Edits to a minibinder against a predicted phage head-tail adaptor

A leucine on a beta strand, followed by a glycine-alanine-glycine run with almost no side-chain cover, marked the binding site on the SPP1 family predicted phage head-tail adaptor from Pseudoroseicyclus aestuarii. All structures and outcomes described here were predicted computationally, and none was tested by experiment.

Target sequence: MAGGRMADRVRFQRQRVITDDYGNARGEWEALAHAWADIRETPGREAVLAGRVSSPRTATIRVRSTATMRAVTPADRLTARGRTWNILGAGQAPGNGDLIEFLCEEVTG

Starting binder, 78 residues: SLLNASEALEFLKRNMDKIIKALSEELKARGYDVSEEELRRKGRSVLHMLKQYFEHKGPVTKEEAVEAFAKFIVIALN

Predicted starting complex, target first:
Amino acid sequence: MAGGRMADRVRFQRQRVITDDYGNARGEWEALAHAWADIRETPGREAVLAGRVSSPRTATIRVRSTATMRAVTPADRLTARGRTWNILGAGQAPGNGDLIEFLCEEVTG
Amino acid sequence: SLLNASEALEFLKRNMDKIIKALSEELKARGYDVSEEELRRKGRSVLHMLKQYFEHKGPVTKEEAVEAFAKFIVIALN
């Protein structure tokens, strides 16, 4: 299924506000899309970010640029490799206009 | 005080050379072999992602903006 380095399955989620039976508003994460991805986790947990010992895992996640993938925003999140990841930002992958690059940070806490 | 997304981006652009030099020194101290030129190139490439990030996150301090910028650069080195 995945071509070349697109070996990981990622599942994107979008939050929707719903009203429960008691009239309370709450957010619910709903499936948005799936994609094959090239995932590259940042080497070393002590990489520069904030200098904190318990810094979250970070990764670059690249997918093919489709209309659906171009619509993903930092309000969305994804799951991959058994982890949930926040999307910090998205843009065209450097040197490869066919790919979108997401900069991601693992949800902790 | 807090900066909105446009203010945060302008602050980062105006201070990019200082921030990149500080990041370069920190990376070298940790054993990374990355040139200032590569860091500056990555810094320019992540700015539009940072605009998107600050628009989503809301107002930030100068310190938070610098931290986010450095973080995005390091992640983007992959």

The binder met the target mainly through its second and third helices and its C-terminal residue. Each mutant was made from the best design so far and compared with it.

The first mutant carried M49E in binder helix 2, where the methionine had packed on target G89, A90, G91 and L103. It was less likely to bind, by the model. The glutamate kept those contacts but lay close to target E101, so like-charge repulsion and a charge on a largely nonpolar patch were the probable costs.

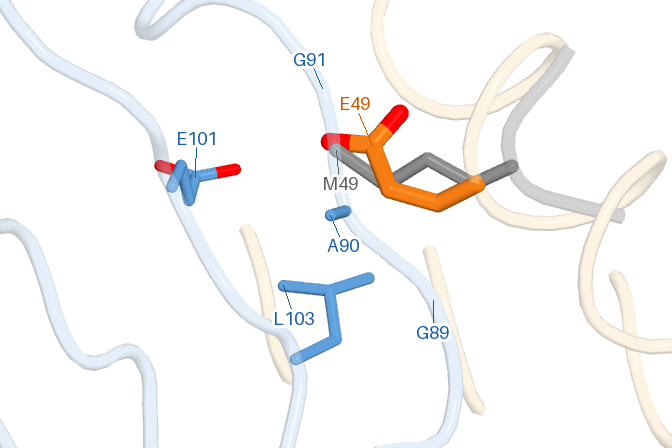
M49E near target G89, A90, G91, E101 and L103, with the old side chain gray, the new one orange and target residues blue. Only one of the repeated predictions is pictured each time, with dashes for its possible hydrogen bonds; the text counts only contacts that most of the models share.

Q52E, also in helix 2, replaced a glutamine that rested on target P74 and hydrogen-bonded to the backbone of target A90. A predicted loss followed. The glutamate still touched P74 but made no hydrogen bond. A carboxylate cannot donate one, and its charge may have been unwelcome beside backbone oxygens.

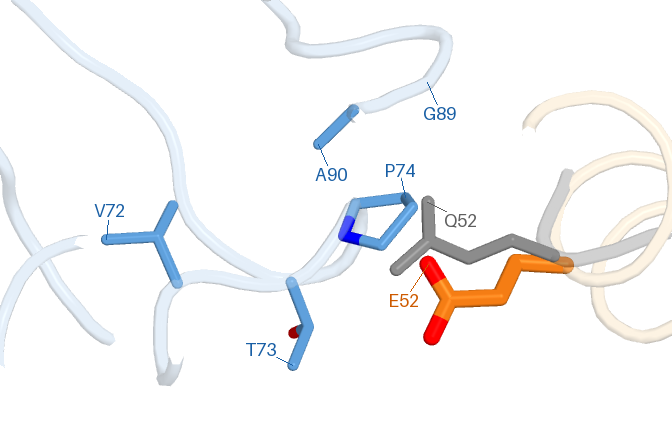
Q52E with target T73, P74, G89 and A90.

M49L exchanged the methionine lying across target G89, A90, G91 and L103 for another hydrophobic residue. The model rated this mutant less likely to bind. Leucine no longer reached G91, although binder S45 now touched target P94. A branched side chain may have fitted this flat stretch less well than flexible methionine.

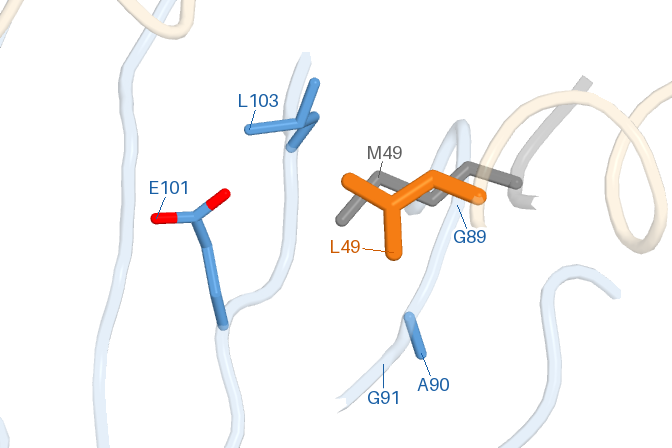
M49L with target G89, A90, G91 and L103.

E67K reversed the charge of a helix 3 residue that had only grazed target A50. The result was a predicted gain, and the edit was carried forward. The lysine made no lasting target contact, while binder V74 gained one with target L49. A more favorable overall charge was possible, but the contacts offered no clear explanation.

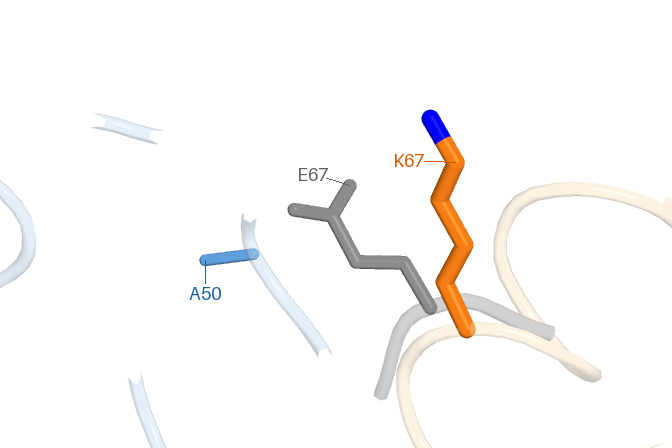
E67K with target A50.

I75E altered a helix 3 isoleucine that sat against target T58 and L103. The predicted loss was large, and the model could no longer place the binder with confidence. Burying a carboxylate in place of a hydrophobic side chain probably disrupted a central part of the interface.

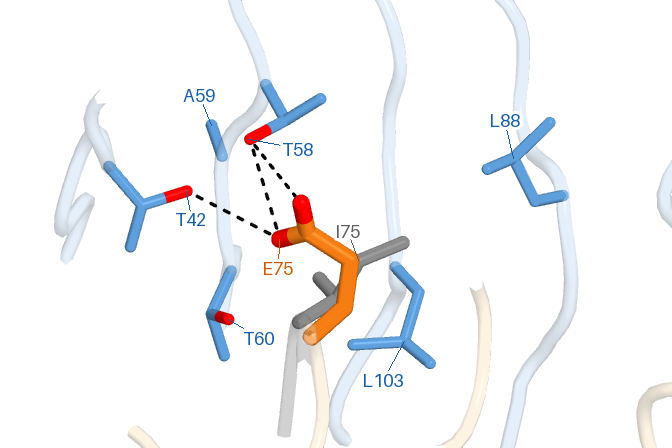
I75E with target T58, T60, L88 and L103.

Q52F and L77F were made together. Binder Q52 had contacted target P74 and the A90 backbone, whereas L77, in helix 3, had no stable contact. This mutant was far less likely to bind, by the model. F52 spread over target T73, P74 and I87 through A90, and F77 brushed target E46. The wider contact may have reflected crowding rather than fit, though neither edit could be blamed alone.

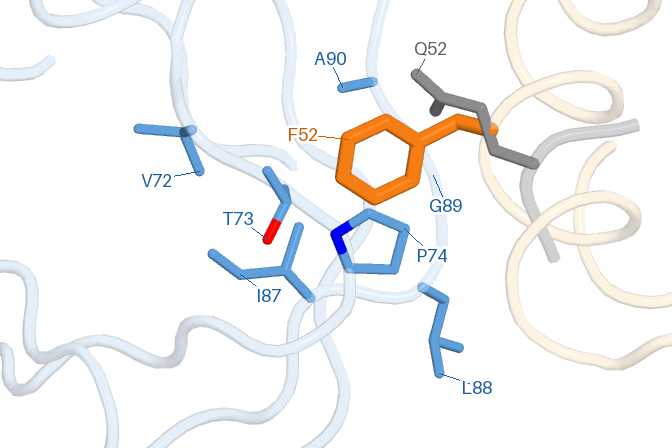
Q52F with target T73, P74, I87, L88, G89 and A90.

The next mutant combined Y32H, at a loop residue with no persistent target contact, and N78D, at the terminal asparagine that hydrogen-bonded to target T42 and the R40 backbone. It gave a predicted loss. H32 packed on target V48, but D78 only skimmed target R40, E41 and T42. Losing the amide and adding a negative charge near E41 may have been responsible, although the edits were not separated.

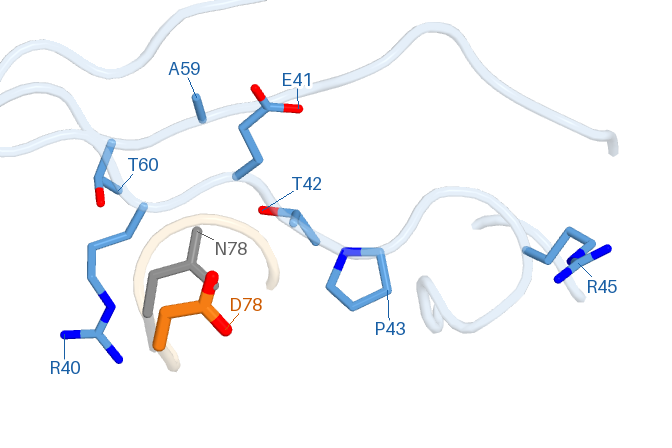
N78D with target R40, E41 and T42.

S45Y enlarged a helix 2 serine that had held no steady contact with the target. The model found the mutant more likely to bind, and the edit was kept. The tyrosine packed on target P94 and hydrogen-bonded to target E101, a pairing well suited to an aromatic ring with a hydroxyl. This apparently outweighed the loss of two earlier interactions, binder M49 with target G91 and binder Q52 with the A90 backbone.

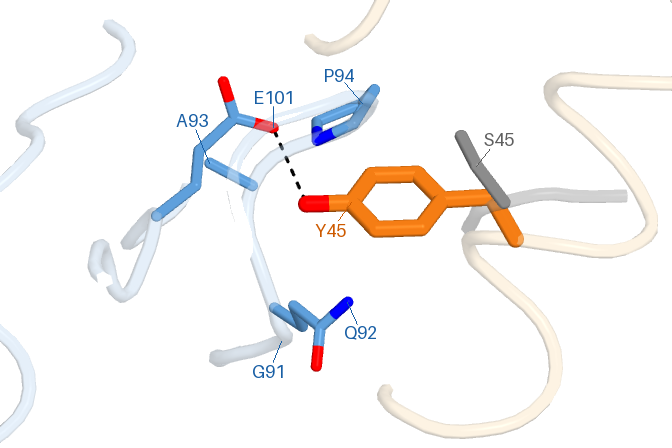
S45Y with target G91, P94 and E101.

K51Y changed a helix 2 lysine that did not engage the target. Predicted binding was essentially unchanged, and the edit was not retained. The tyrosine also found no partner, presumably because this position faced away from the site.

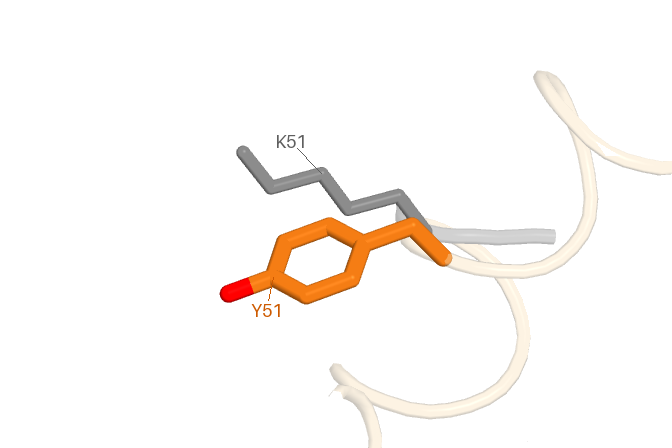
K51Y, with no target residue close enough to be drawn.

Y45F was paired with V74K. Binder Y45 had contacted target P94 and E101, and V74, in helix 3, had packed on target E46 and L49. A large predicted loss resulted. F45 still touched both partners but lacked the hydrogen bond, K74 settled on nothing, and binder R30 and Y32 lost contacts with target V48 and R45, respectively. Either the missing hydroxyl or the charge replacing a nonpolar contact could have contributed.

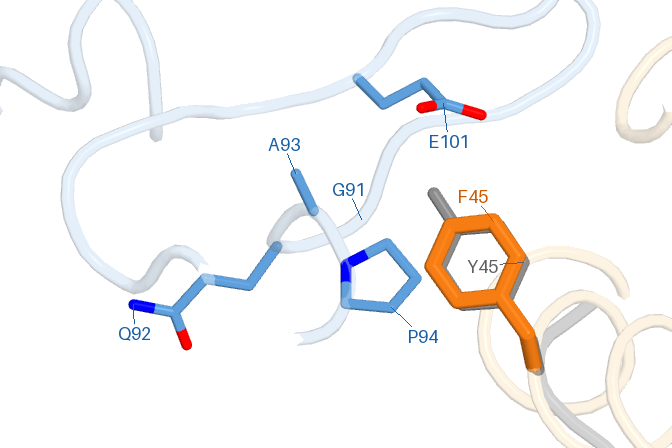
Y45F with target P94 and E101.

R30K shortened a helix 1 arginine that lay against target V48 and hydrogen-bonded to its backbone. By the model, the mutant was about as likely to bind as the best design so far, so arginine stayed. The lysine kept neither interaction, suggesting that this peripheral contact contributed little.

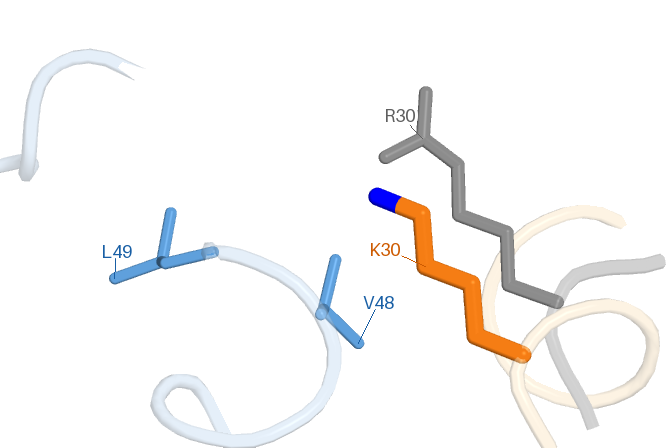
R30K with target V48 and L49.

A68I and F72M were introduced together in helix 3. The alanine had made no regular target contact, and the phenylalanine had packed on target L88 and L103. The pair produced a predicted gain, and both edits were carried forward. I68 reached L88, M72 kept both leucine contacts, and binder I75 and A76 gained contacts with target A59 and L103, respectively. Redistributing hydrophobic bulk may have let the helix sit more snugly, but the share of each edit was unknown.

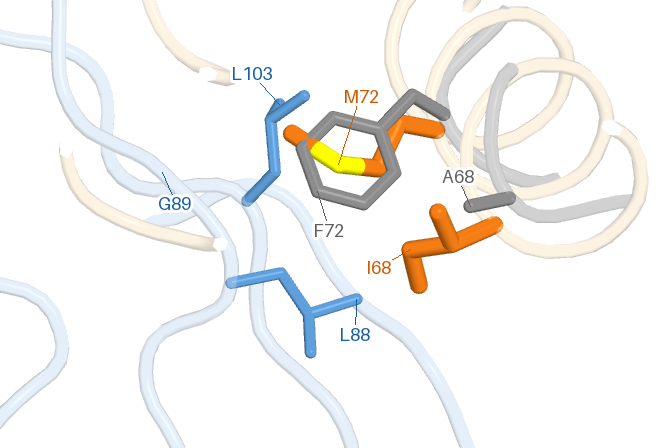
A68I and F72M with target L88, G89 and L103.

Y32K and N78Q changed the loop tyrosine, by then resting on target E46, and the terminal asparagine, which bonded to the target R40 backbone and touched T60. There was no appreciable predicted change, and neither edit was kept. K32 had no stable partner, while Q78 hydrogen-bonded to target T42. The longer amide may simply have traded one polar contact for another.

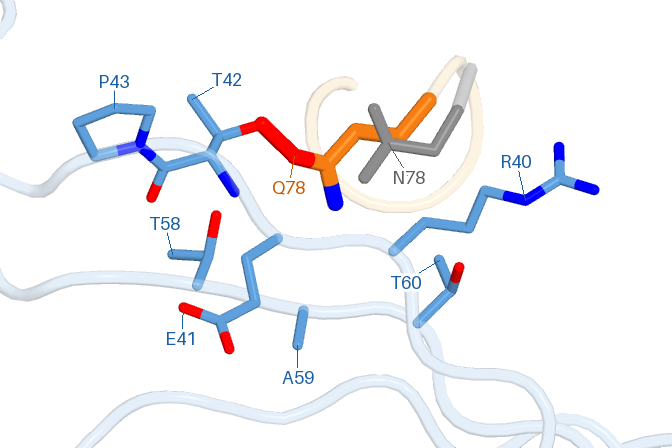
N78Q with target R40, T42 and T60.

R30K was then made in the updated design, where the arginine only brushed target L49. The prediction again stayed level, and arginine remained. This time the lysine packed on target V48, consistent with a loose edge of the interface that accepted either basic residue.

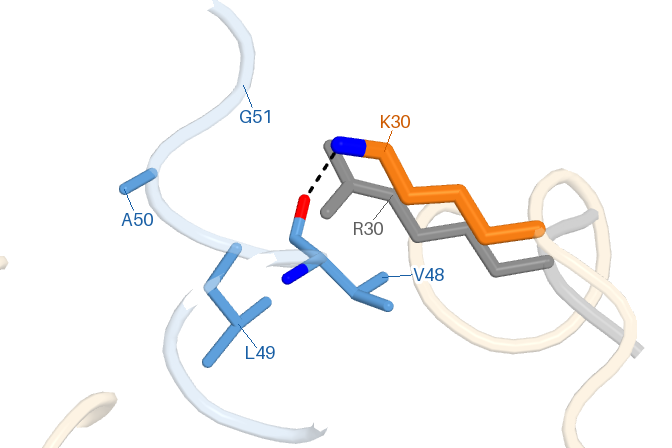
R30K with target V48, L49 and A50.

Q52L replaced the helix 2 glutamine, whose remaining contact was with target P74. The model judged binding about equally likely, and the edit was not adopted. Leucine packed on the same proline, suggesting that an uncharged side chain of moderate size sufficed there.

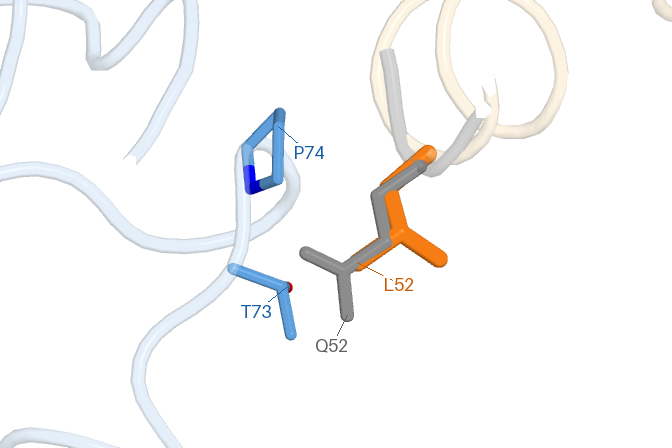
Q52L with target T73 and P74.

Y53F removed the hydroxyl from a helix 2 tyrosine that packed on target L88. Neither a gain nor a loss was predicted, and tyrosine was retained. Phenylalanine preserved the contact, so the ring was probably the part that mattered.

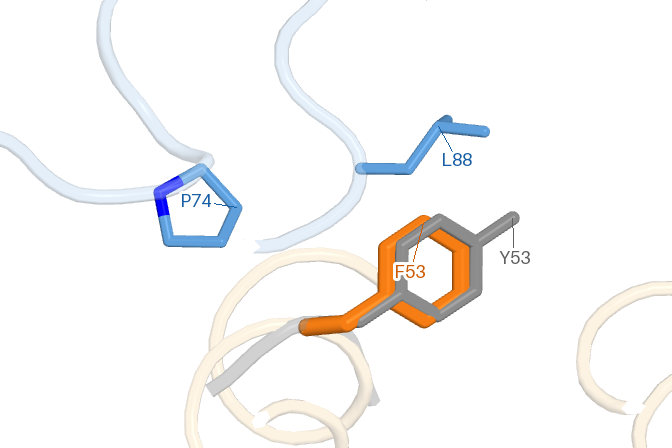
Y53F with target P74 and L88.

The best design overall carried S45Y, E67K, A68I and F72M. It was far more likely to bind than the starting design, by the model, and its interface was predicted with confidence.

Final binder: SLLNASEALEFLKRNMDKIIKALSEELKARGYDVSEEELRRKGRYVLHMLKQYFEHKGPVTKEEAVKIFAKMIVIALN

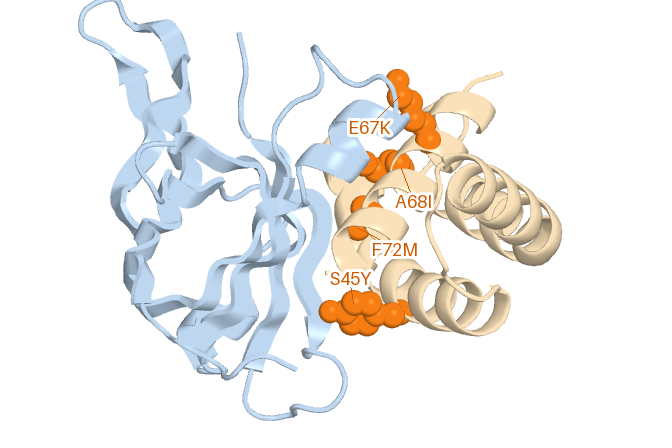
The whole final complex, with the target pale blue, the binder pale orange and side chains that differ from the start as orange spheres.

Taken together, the predictions favored hydrophobic cover for target L88, L103 and the neighboring strand surface. Binder I75 appeared central, I68 and M72 were favored as a pair, and position 53 accepted either tyrosine or phenylalanine. Methionine was preferred to leucine or glutamate at binder position 49, over target G89 and A90. Tyrosine at position 45 suited target P94 and E101, and glutamine or leucine at position 52 suited target P74, which binder H56 also touched. At the rim, binder K71 formed a salt bridge with target E105, an amide at position 78 supplied a hydrogen bond near target R40 and T42, and lysine was preferred to glutamate at position 67. Positions 30 and 51 tolerated the edits tried.

The predictions argued against acidic side chains at binder positions 49, 52 and, above all, 75. They also disfavored Q52F with L77F, Y45F with V74K, and Y32H with N78D, although each of these was assessed only as a pair.